# Mutating a minibinder against serine O-acetyltransferase

The target was serine O-acetyltransferase from Arthrobacter.

Target sequence: MGRPHIQLILVLFRLAQQNRRKHGIVYRALDPFFSLAYRLPSLFLCGIDIPVSTRIGPRLSIHHGLGVVVNAKTVIGSDVTIRQGVTLGNKAGGAAPVLGDAVEIGASALVIGAVEIGSQAVVGAGAVVTKSVRSCATVVGNPARELRREDTRRISEQSDKRE

Starting binder sequence: MSESERDQARMMMMMRLSQFSALLVFPKIMKAKSEKEAKRLIKDYLRRMIKRVREQGFPEPFFEFIVKHQIKRKARHLLEFYLFFRFLRRR

Here is the predicted structure of the unmutated complex.
Amino acid sequence: MGRPHIQLILVLFRLAQQNRRKHGIVYRALDPFFSLAYRLPSLFLCGIDIPVSTRIGPRLSIHHGLGVVVNAKTVIGSDVTIRQGVTLGNKAGGAAPVLGDAVEIGASALVIGAVEIGSQAVVGAGAVVTKSVRSCATVVGNPARELRREDTRRISEQSDKRE
Amino acid sequence: MSESERDQARMMMMMRLSQFSALLVFPKIMKAKSEKEAKRLIKDYLRRMIKRVREQGFPEPFFEFIVKHQIKRKARHLLEFYLFFRFLRRR
């Protein structure tokens, strides 16, 4: 069976976030209840720690979920996939990561600091990312390093040169 | 098994333990008669979890730091929940 409880907590996340963005005394009074309804099951049943205020685009996919922690200042685009044990965190209270669209973050990967993860980039399982990752690149290891896409581009540029 | 894979496993184990331990202490903390008592129980939870992280012997200090940070966040959440439930029950 899939993970319907993860899908449920993501729905609760969106409901709590929508209520927080609305104006008026009634919505403010409801905020703690929406927040509670999301935070209790996400933190204690799923092991997922994503603050209600986190800017996350549509169709976030979380696989297994346990140990996922996201700093509130993190920005996540659309169609992002995050696996278990992933940390998206800031560095010493500074800026947090910015993820583009269709980014994939492998299990137990750590993305730390004011880094940009370009759209369609893939962060391999267990990778430790402290530098920005260009769009469509795949990075692996600790410290994370880009797999060979750069060599292909460089060969193309050399063939275009005259002389 | 590589050293990185062992540290990832240690991290996941500590996250599971932290979650389970928090569930066990949650009712006791929420029933605390004062904020001082709730903080004492949360500090005890935190002390026990940090001791267990230290006992894991993470070769990579970076993973140990992340795990400690995550446990400290859980302790902060426990206090926030206590204050909210205390507010609801002030009568």

The structures and binding changes described for each variant were computed predictions, not measurements.

1. For the F85L variant, predicted binding deteriorated relative to the starting sequence, which remained the working design. F85, on the binder's third helix, had rested against target L36, whereas leucine found no lasting partner. The smaller side chain probably lacked the reach to cover this hydrophobic spot.

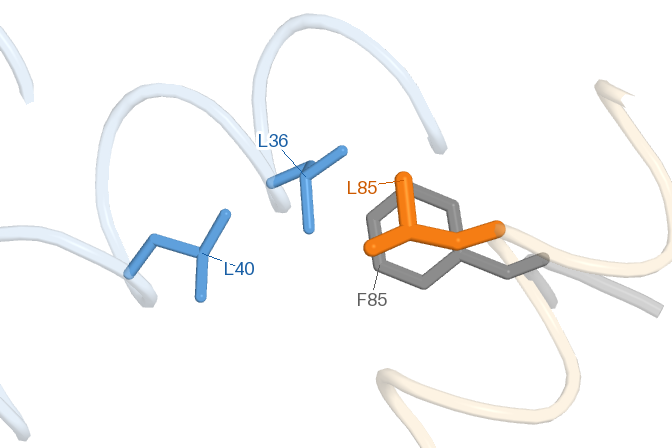
Binder mutation F85L near target L36 and L40, with the old side chain in gray, the new one in orange and target residues in blue. The close-ups each come from a single predicted structure, whose polar contacts are dashed; the text counts only contacts that most of the models share.

2. The modeled interaction of the H77E variant lost a great deal of strength against the working design. H77, on binder helix 3, had hydrogen-bonded to target R39 and D49 and lain against L43. With glutamate, the binder could not be placed reliably. A carboxylate might suit R39, but would likely repel D49.

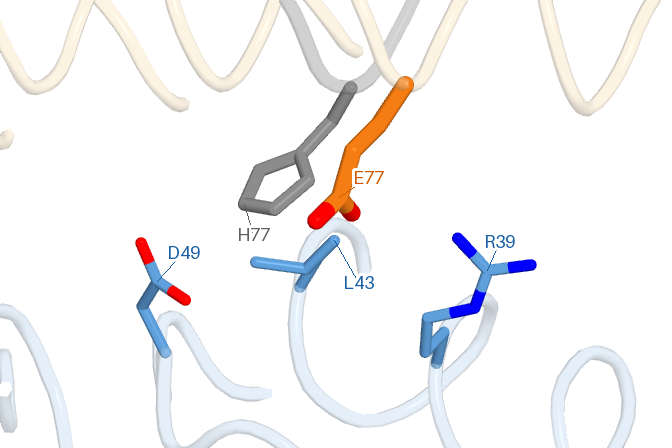
Binder mutation H77E with target R39, L43 and D49.

3. Once A22F was introduced, the design was predicted to bind neither more tightly nor more weakly, and the mutation was not kept. A22, on binder helix 1, had touched target F44, and the new ring reached L43 as well. However, binder Q19, K74 and L78 lost their packing against F44, so the added bulk seemed only to trade contacts.

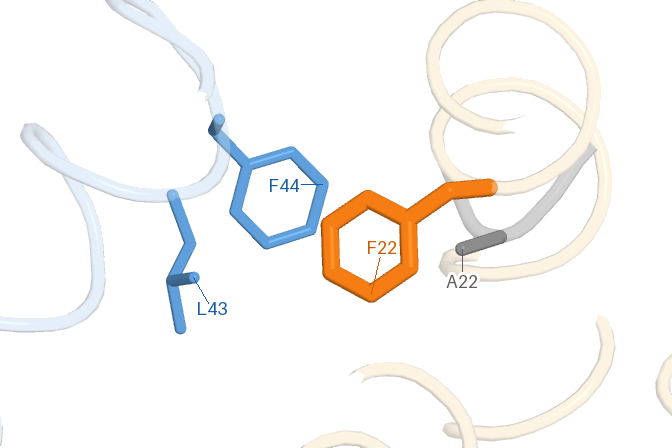
Binder mutation A22F beside target L43 and F44.

4. In the prediction, E60Q+Q70E appeared to compromise binding severely. Binder loop residue E60 had only grazed target N142, while Q70, on helix 3, had packed against target V69 and hydrogen-bonded to T87. No dependable bound arrangement emerged. Replacing the Q70 amide with a charge that cannot donate a hydrogen bond was the likelier cause, though this design did not separate the mutations.

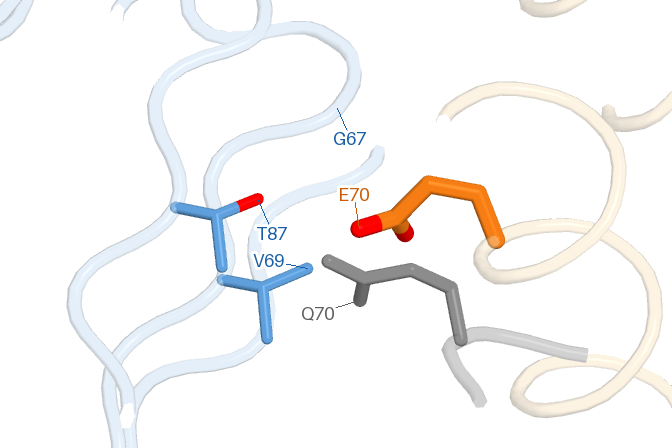
Binder mutation Q70E with target G67, V69 and T87.

5. The next design modeled was L23Y, and it appeared to impair binding. L23, on binder helix 1, had leaned on target F44. Tyrosine held no stable contact, and packing was also lost between binder K74 and target F44, and between binder H77 and target D49. The rigid, polar-tipped ring probably fitted this site poorly.

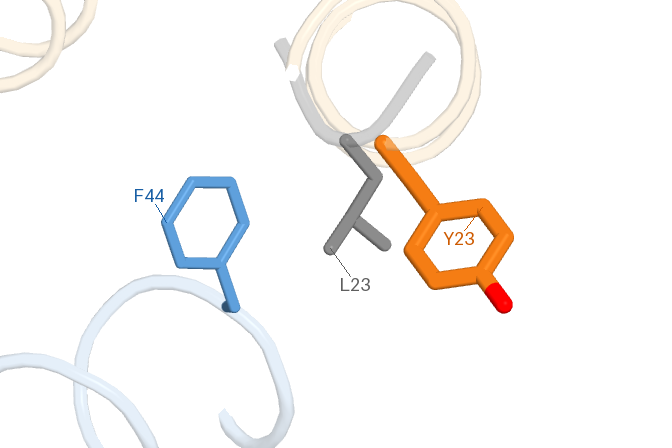
Binder mutation L23Y next to target F44.

6. F81L seemed to hurt predicted binding badly. From binder helix 3, F81 had nestled among L36, R39, L40, L43 and F44 on a target helix, and the leucine design gave no convincing complex. Hydrophobicity alone was apparently insufficient, perhaps because a short, branched side chain could not span the surface that the ring had covered.

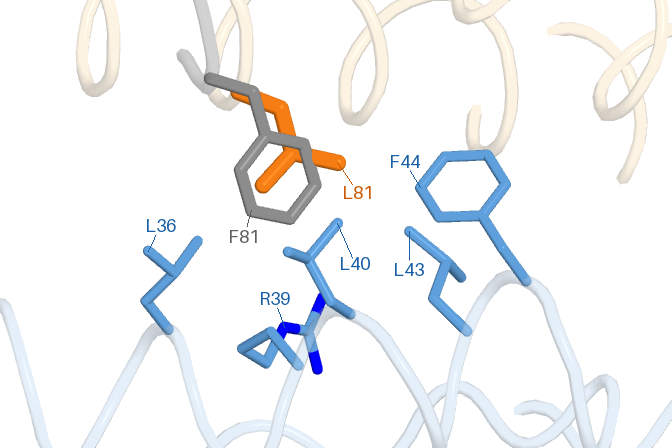
Binder mutation F81L among target L36, R39, L40, L43 and F44.

7. For the Q70L variant, binding was expected to deteriorate. Leucine gave up the hydrogen bond to target T87 and only brushed V69. Nearby, binder F65 picked up target T87 and L110 as binder I66 let go of L110. This repacking did not compensate, suggesting that the glutamine's polar contact mattered.

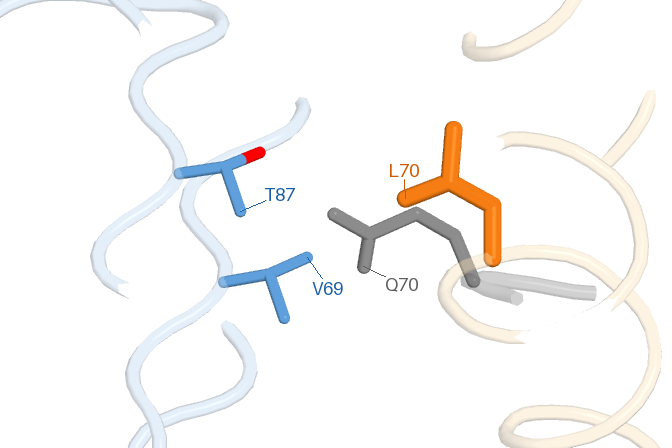
Binder mutation Q70L with target V69 and T87.

8. The computed interaction of the F81E variant was far weaker than that of the working design, with no trustworthy placement of the binder. Although target R39 offered a possible salt bridge, the ring's other partners had been leucines and a phenylalanine. Burying a carboxylate among them was probably too costly.

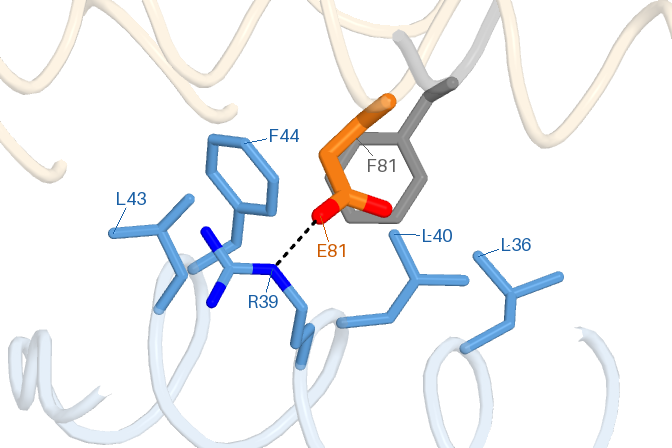
Binder mutation F81E among target L36, R39, L40, L43 and F44.

9. Once Q19M+A22M was introduced, the design became a weaker binder in the prediction. On binder helix 1, M19 still lay against target F44 and L66 but lacked the glutamine's hydrogen bond to the F44 backbone. M22 still touched F44, while binder K74 and L78 left it and binder F26 left target L40. Since a large residue had been tolerated at 22, the missing hydrogen bond was a plausible but unproven cause.

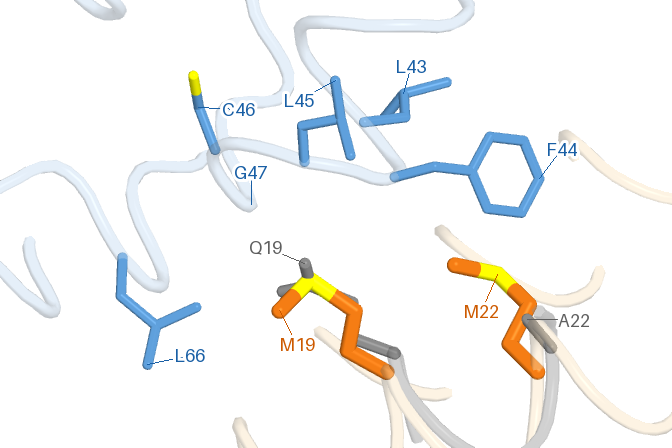
Binder mutations Q19M+A22M with target L43, F44, L45, C46, G47 and L66.

10. By the calculation, F81M appeared to compromise binding, though less than leucine or glutamate had. Methionine retained target L36, R39, L40 and F44 but missed L43, and binder H77 lost its packing against target D49. A long, flexible hydrophobic chain could apparently replace the ring only in part.

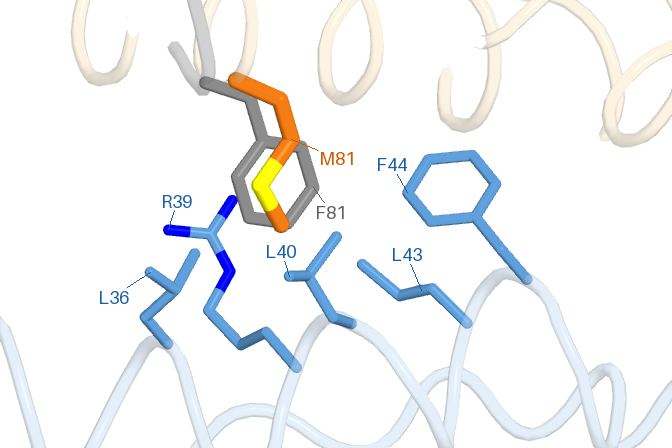
Binder mutation F81M among target L36, R39, L40, L43 and F44.

11. When L23M+E60Q was modeled, it appeared to leave binding unaffected, and the working design stayed as it was. Binder M23 met target F44 as leucine had, and binder Q60 remained at the fringe of target N142. Position 23 thus seemed to accept a flexible aliphatic replacement, and the tolerance of E60Q pointed further toward Q70E as the problem in design 4.

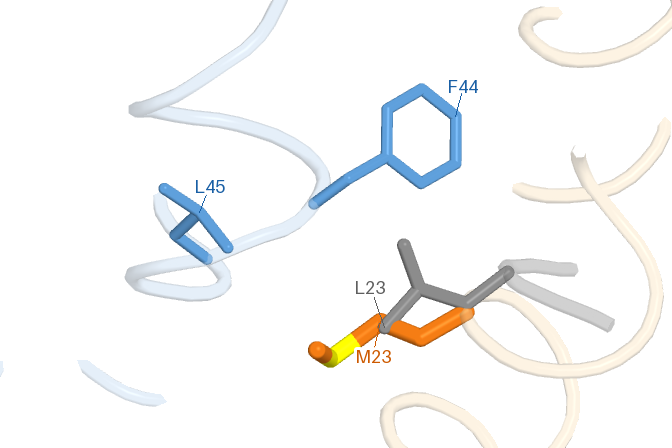
Binder mutation L23M beside target F44 and L45.

12. F63Y seemed to help predicted binding, and this became the working design. F63, on binder helix 3, had only skimmed target L110, and tyrosine made no persistent contact, so its own interactions did not explain the gain. Binder F65 now packed against target L110 and I112, and binder H69 against target T87, while binder I66 released L110. The effect may have been indirect, through the seating of the helix on the target's strands.

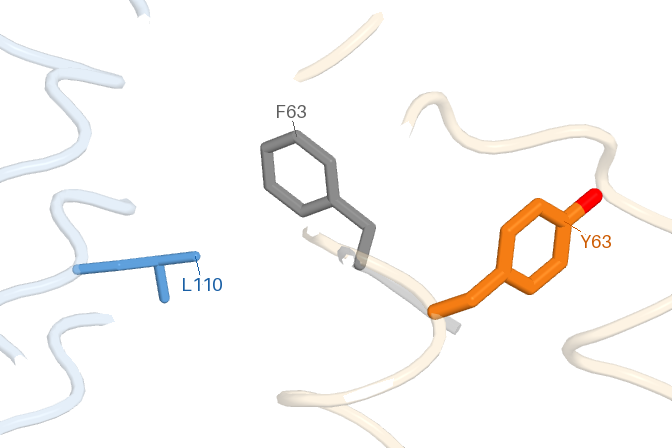
Binder mutation F63Y near target L110.

13. For the Q19S+Q70N variant, predicted binding deteriorated sharply, and no reliable complex was found. In the working design, binder Q19 had hydrogen-bonded to the backbone of target F44, and binder Q70 to target T87 and the G67 backbone. Both replacements were polar but shorter, and may have fallen short of these partners. Their separate effects were unresolved.

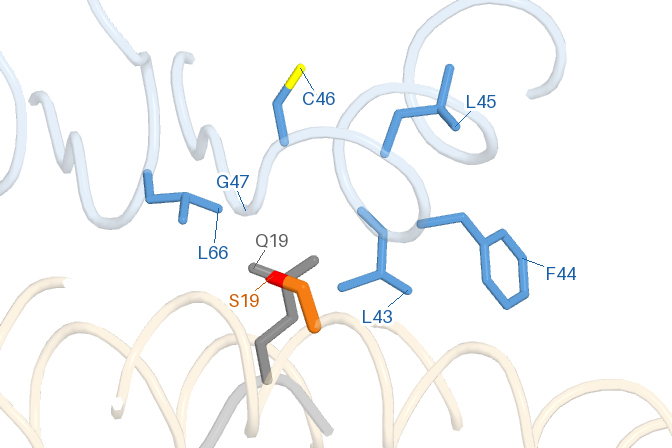
Binder mutation Q19S with target L43, F44, L45, C46, G47 and L66.

14. The modeled interaction of the F65I+E80D variant gained strength over the working design, and both helix 3 mutations were carried forward. I65 kept target L110 and I112 and added T87, while binder H69 gained a hydrogen bond to the target N90 backbone. D80 scarcely reached target R39, giving up the E80 salt bridge, and binder K74 lost a hydrogen bond to the target L43 backbone. A closer fit of branched isoleucine against the strands may have outweighed those losses, but neither mutation was tested alone.

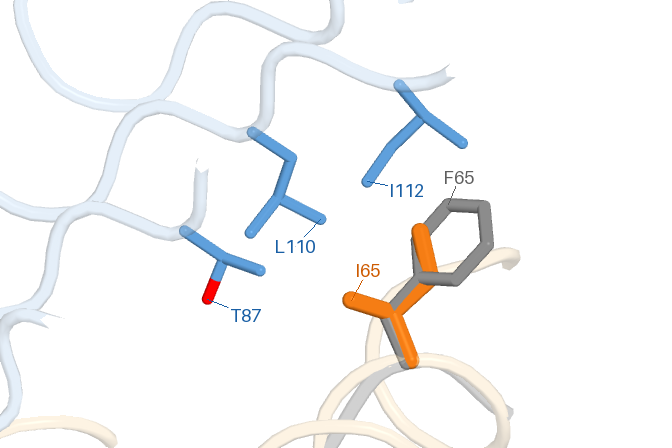
Binder mutation F65I with target T87, L110 and I112.

15. Once K74Y was introduced, the design was predicted to bind more weakly. K74, on binder helix 3, had made only glancing contact with target L43 and F44. Tyrosine packed against both and hydrogen-bonded to the L43 backbone. However, binder E60 and H69 lost their hydrogen bonds to target N142 and N90, and binder M15 left target L66. Accommodating the ring may have shifted the binder at the expense of distant contacts.

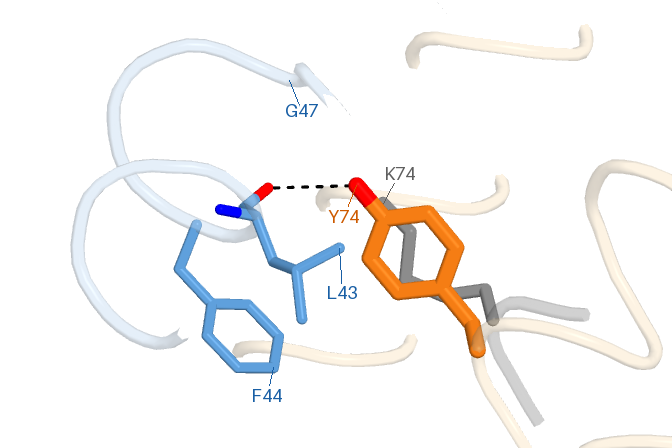
Binder mutation K74Y beside target L43, F44 and G47.

16. In the prediction, Q8Y appeared to compromise binding. Q8, on binder helix 1, had hovered at the edge of target A107, S108 and A125. Tyrosine lay against A107 and S108 and hydrogen-bonded to target Q84, and binder K74 regained its bond to the target L43 backbone. These added contacts left the decline unexplained.

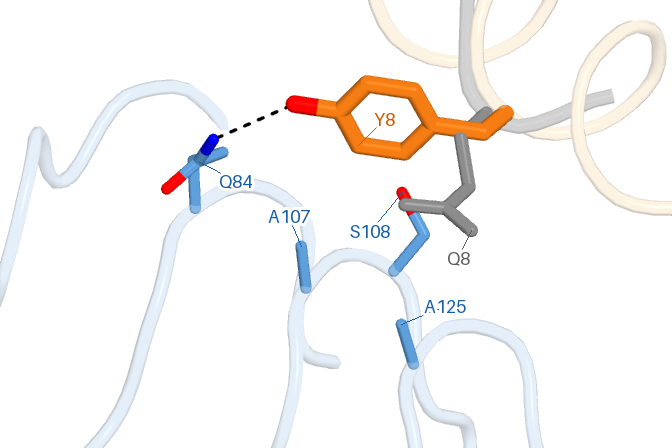
Binder mutation Q8Y with target Q84, A107, S108 and A125.

17. The design modeled here was M15L+I65H, and it appeared to impair binding. M15, on binder helix 1, had covered target L66 and G67, which leucine hardly reached. Histidine at 65 lost the isoleucine's hold on target T87, L110 and I112, and neighboring binder residues E60, P61 and H69 also lost contacts. Shortening one side chain and making the other polar could each have cost packing.

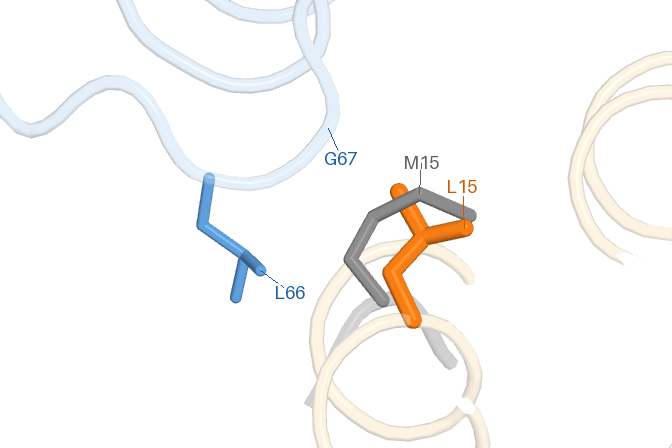
Binder mutation M15L next to target L66 and G67.

18. Q8Y+K74Y seemed to hurt predicted binding. Where the original side chains had made marginal contact, Y8 touched target S108, and Y74 again engaged target L43 and F44. Binder D80 also formed a salt bridge with target R39. Yet binder M15 and Q19 came off target L66, and binder E60 lost its backbone hydrogen bond to target N142, suggesting again that local gains disturbed the wider fit.

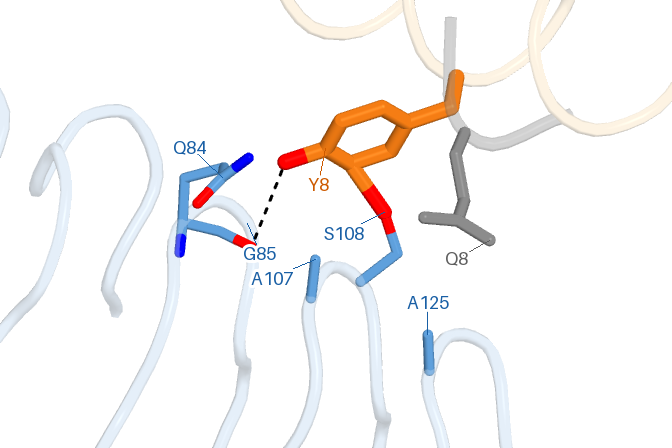
Binder mutation Q8Y with target Q84, G85, A107, S108 and A125.

The best design overall was design 14, carrying F63Y+F65I+E80D. It was predicted to bind far better than the starting binder, with a confidently modeled interface.

Final binder sequence: MSESERDQARMMMMMRLSQFSALLVFPKIMKAKSEKEAKRLIKDYLRRMIKRVREQGFPEPFYEIIVKHQIKRKARHLLDFYLFFRFLRRR

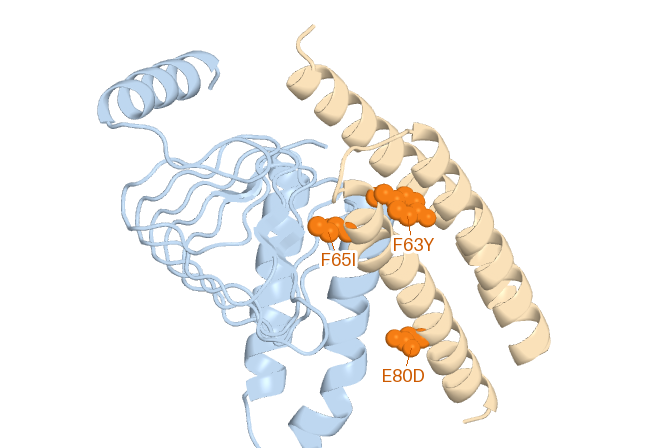
The whole final complex, with the target in pale blue, the binder in pale orange and the side chains of F63Y+F65I+E80D as orange spheres.

Taken together, the predictions favored hydrophobic cover for the target helix bearing L36, L40, L43 and F44. On the binder, that meant phenylalanine at 81 above all, phenylalanine at 85, and leucine or methionine at 23. Against the target strands at T87, L110 and I112, they favored a hydrophobic residue at binder position 65, with isoleucine in the best design and tyrosine nearby at 63. Binder M15 covered target L66 and G67, although it was never varied alone.

The favored polar contacts seemed to depend on both reach and hydrogen-bonding chemistry: binder H77 between target R39 and D49, binder Q70 at target T87, and probably binder Q19 at the target F44 backbone. Binder R73 paired with target D49 but went untested, while the salt bridge from binder position 80 appeared dispensable alongside F65I.

The predictions disfavored acidic residues at binder positions 77, 81 and probably 70, smaller replacements for F81 and F85, and designs that shortened or removed the amide side chains at 19 and 70. They also disfavored tyrosine at 8, 23 and 74, even where it added local contacts.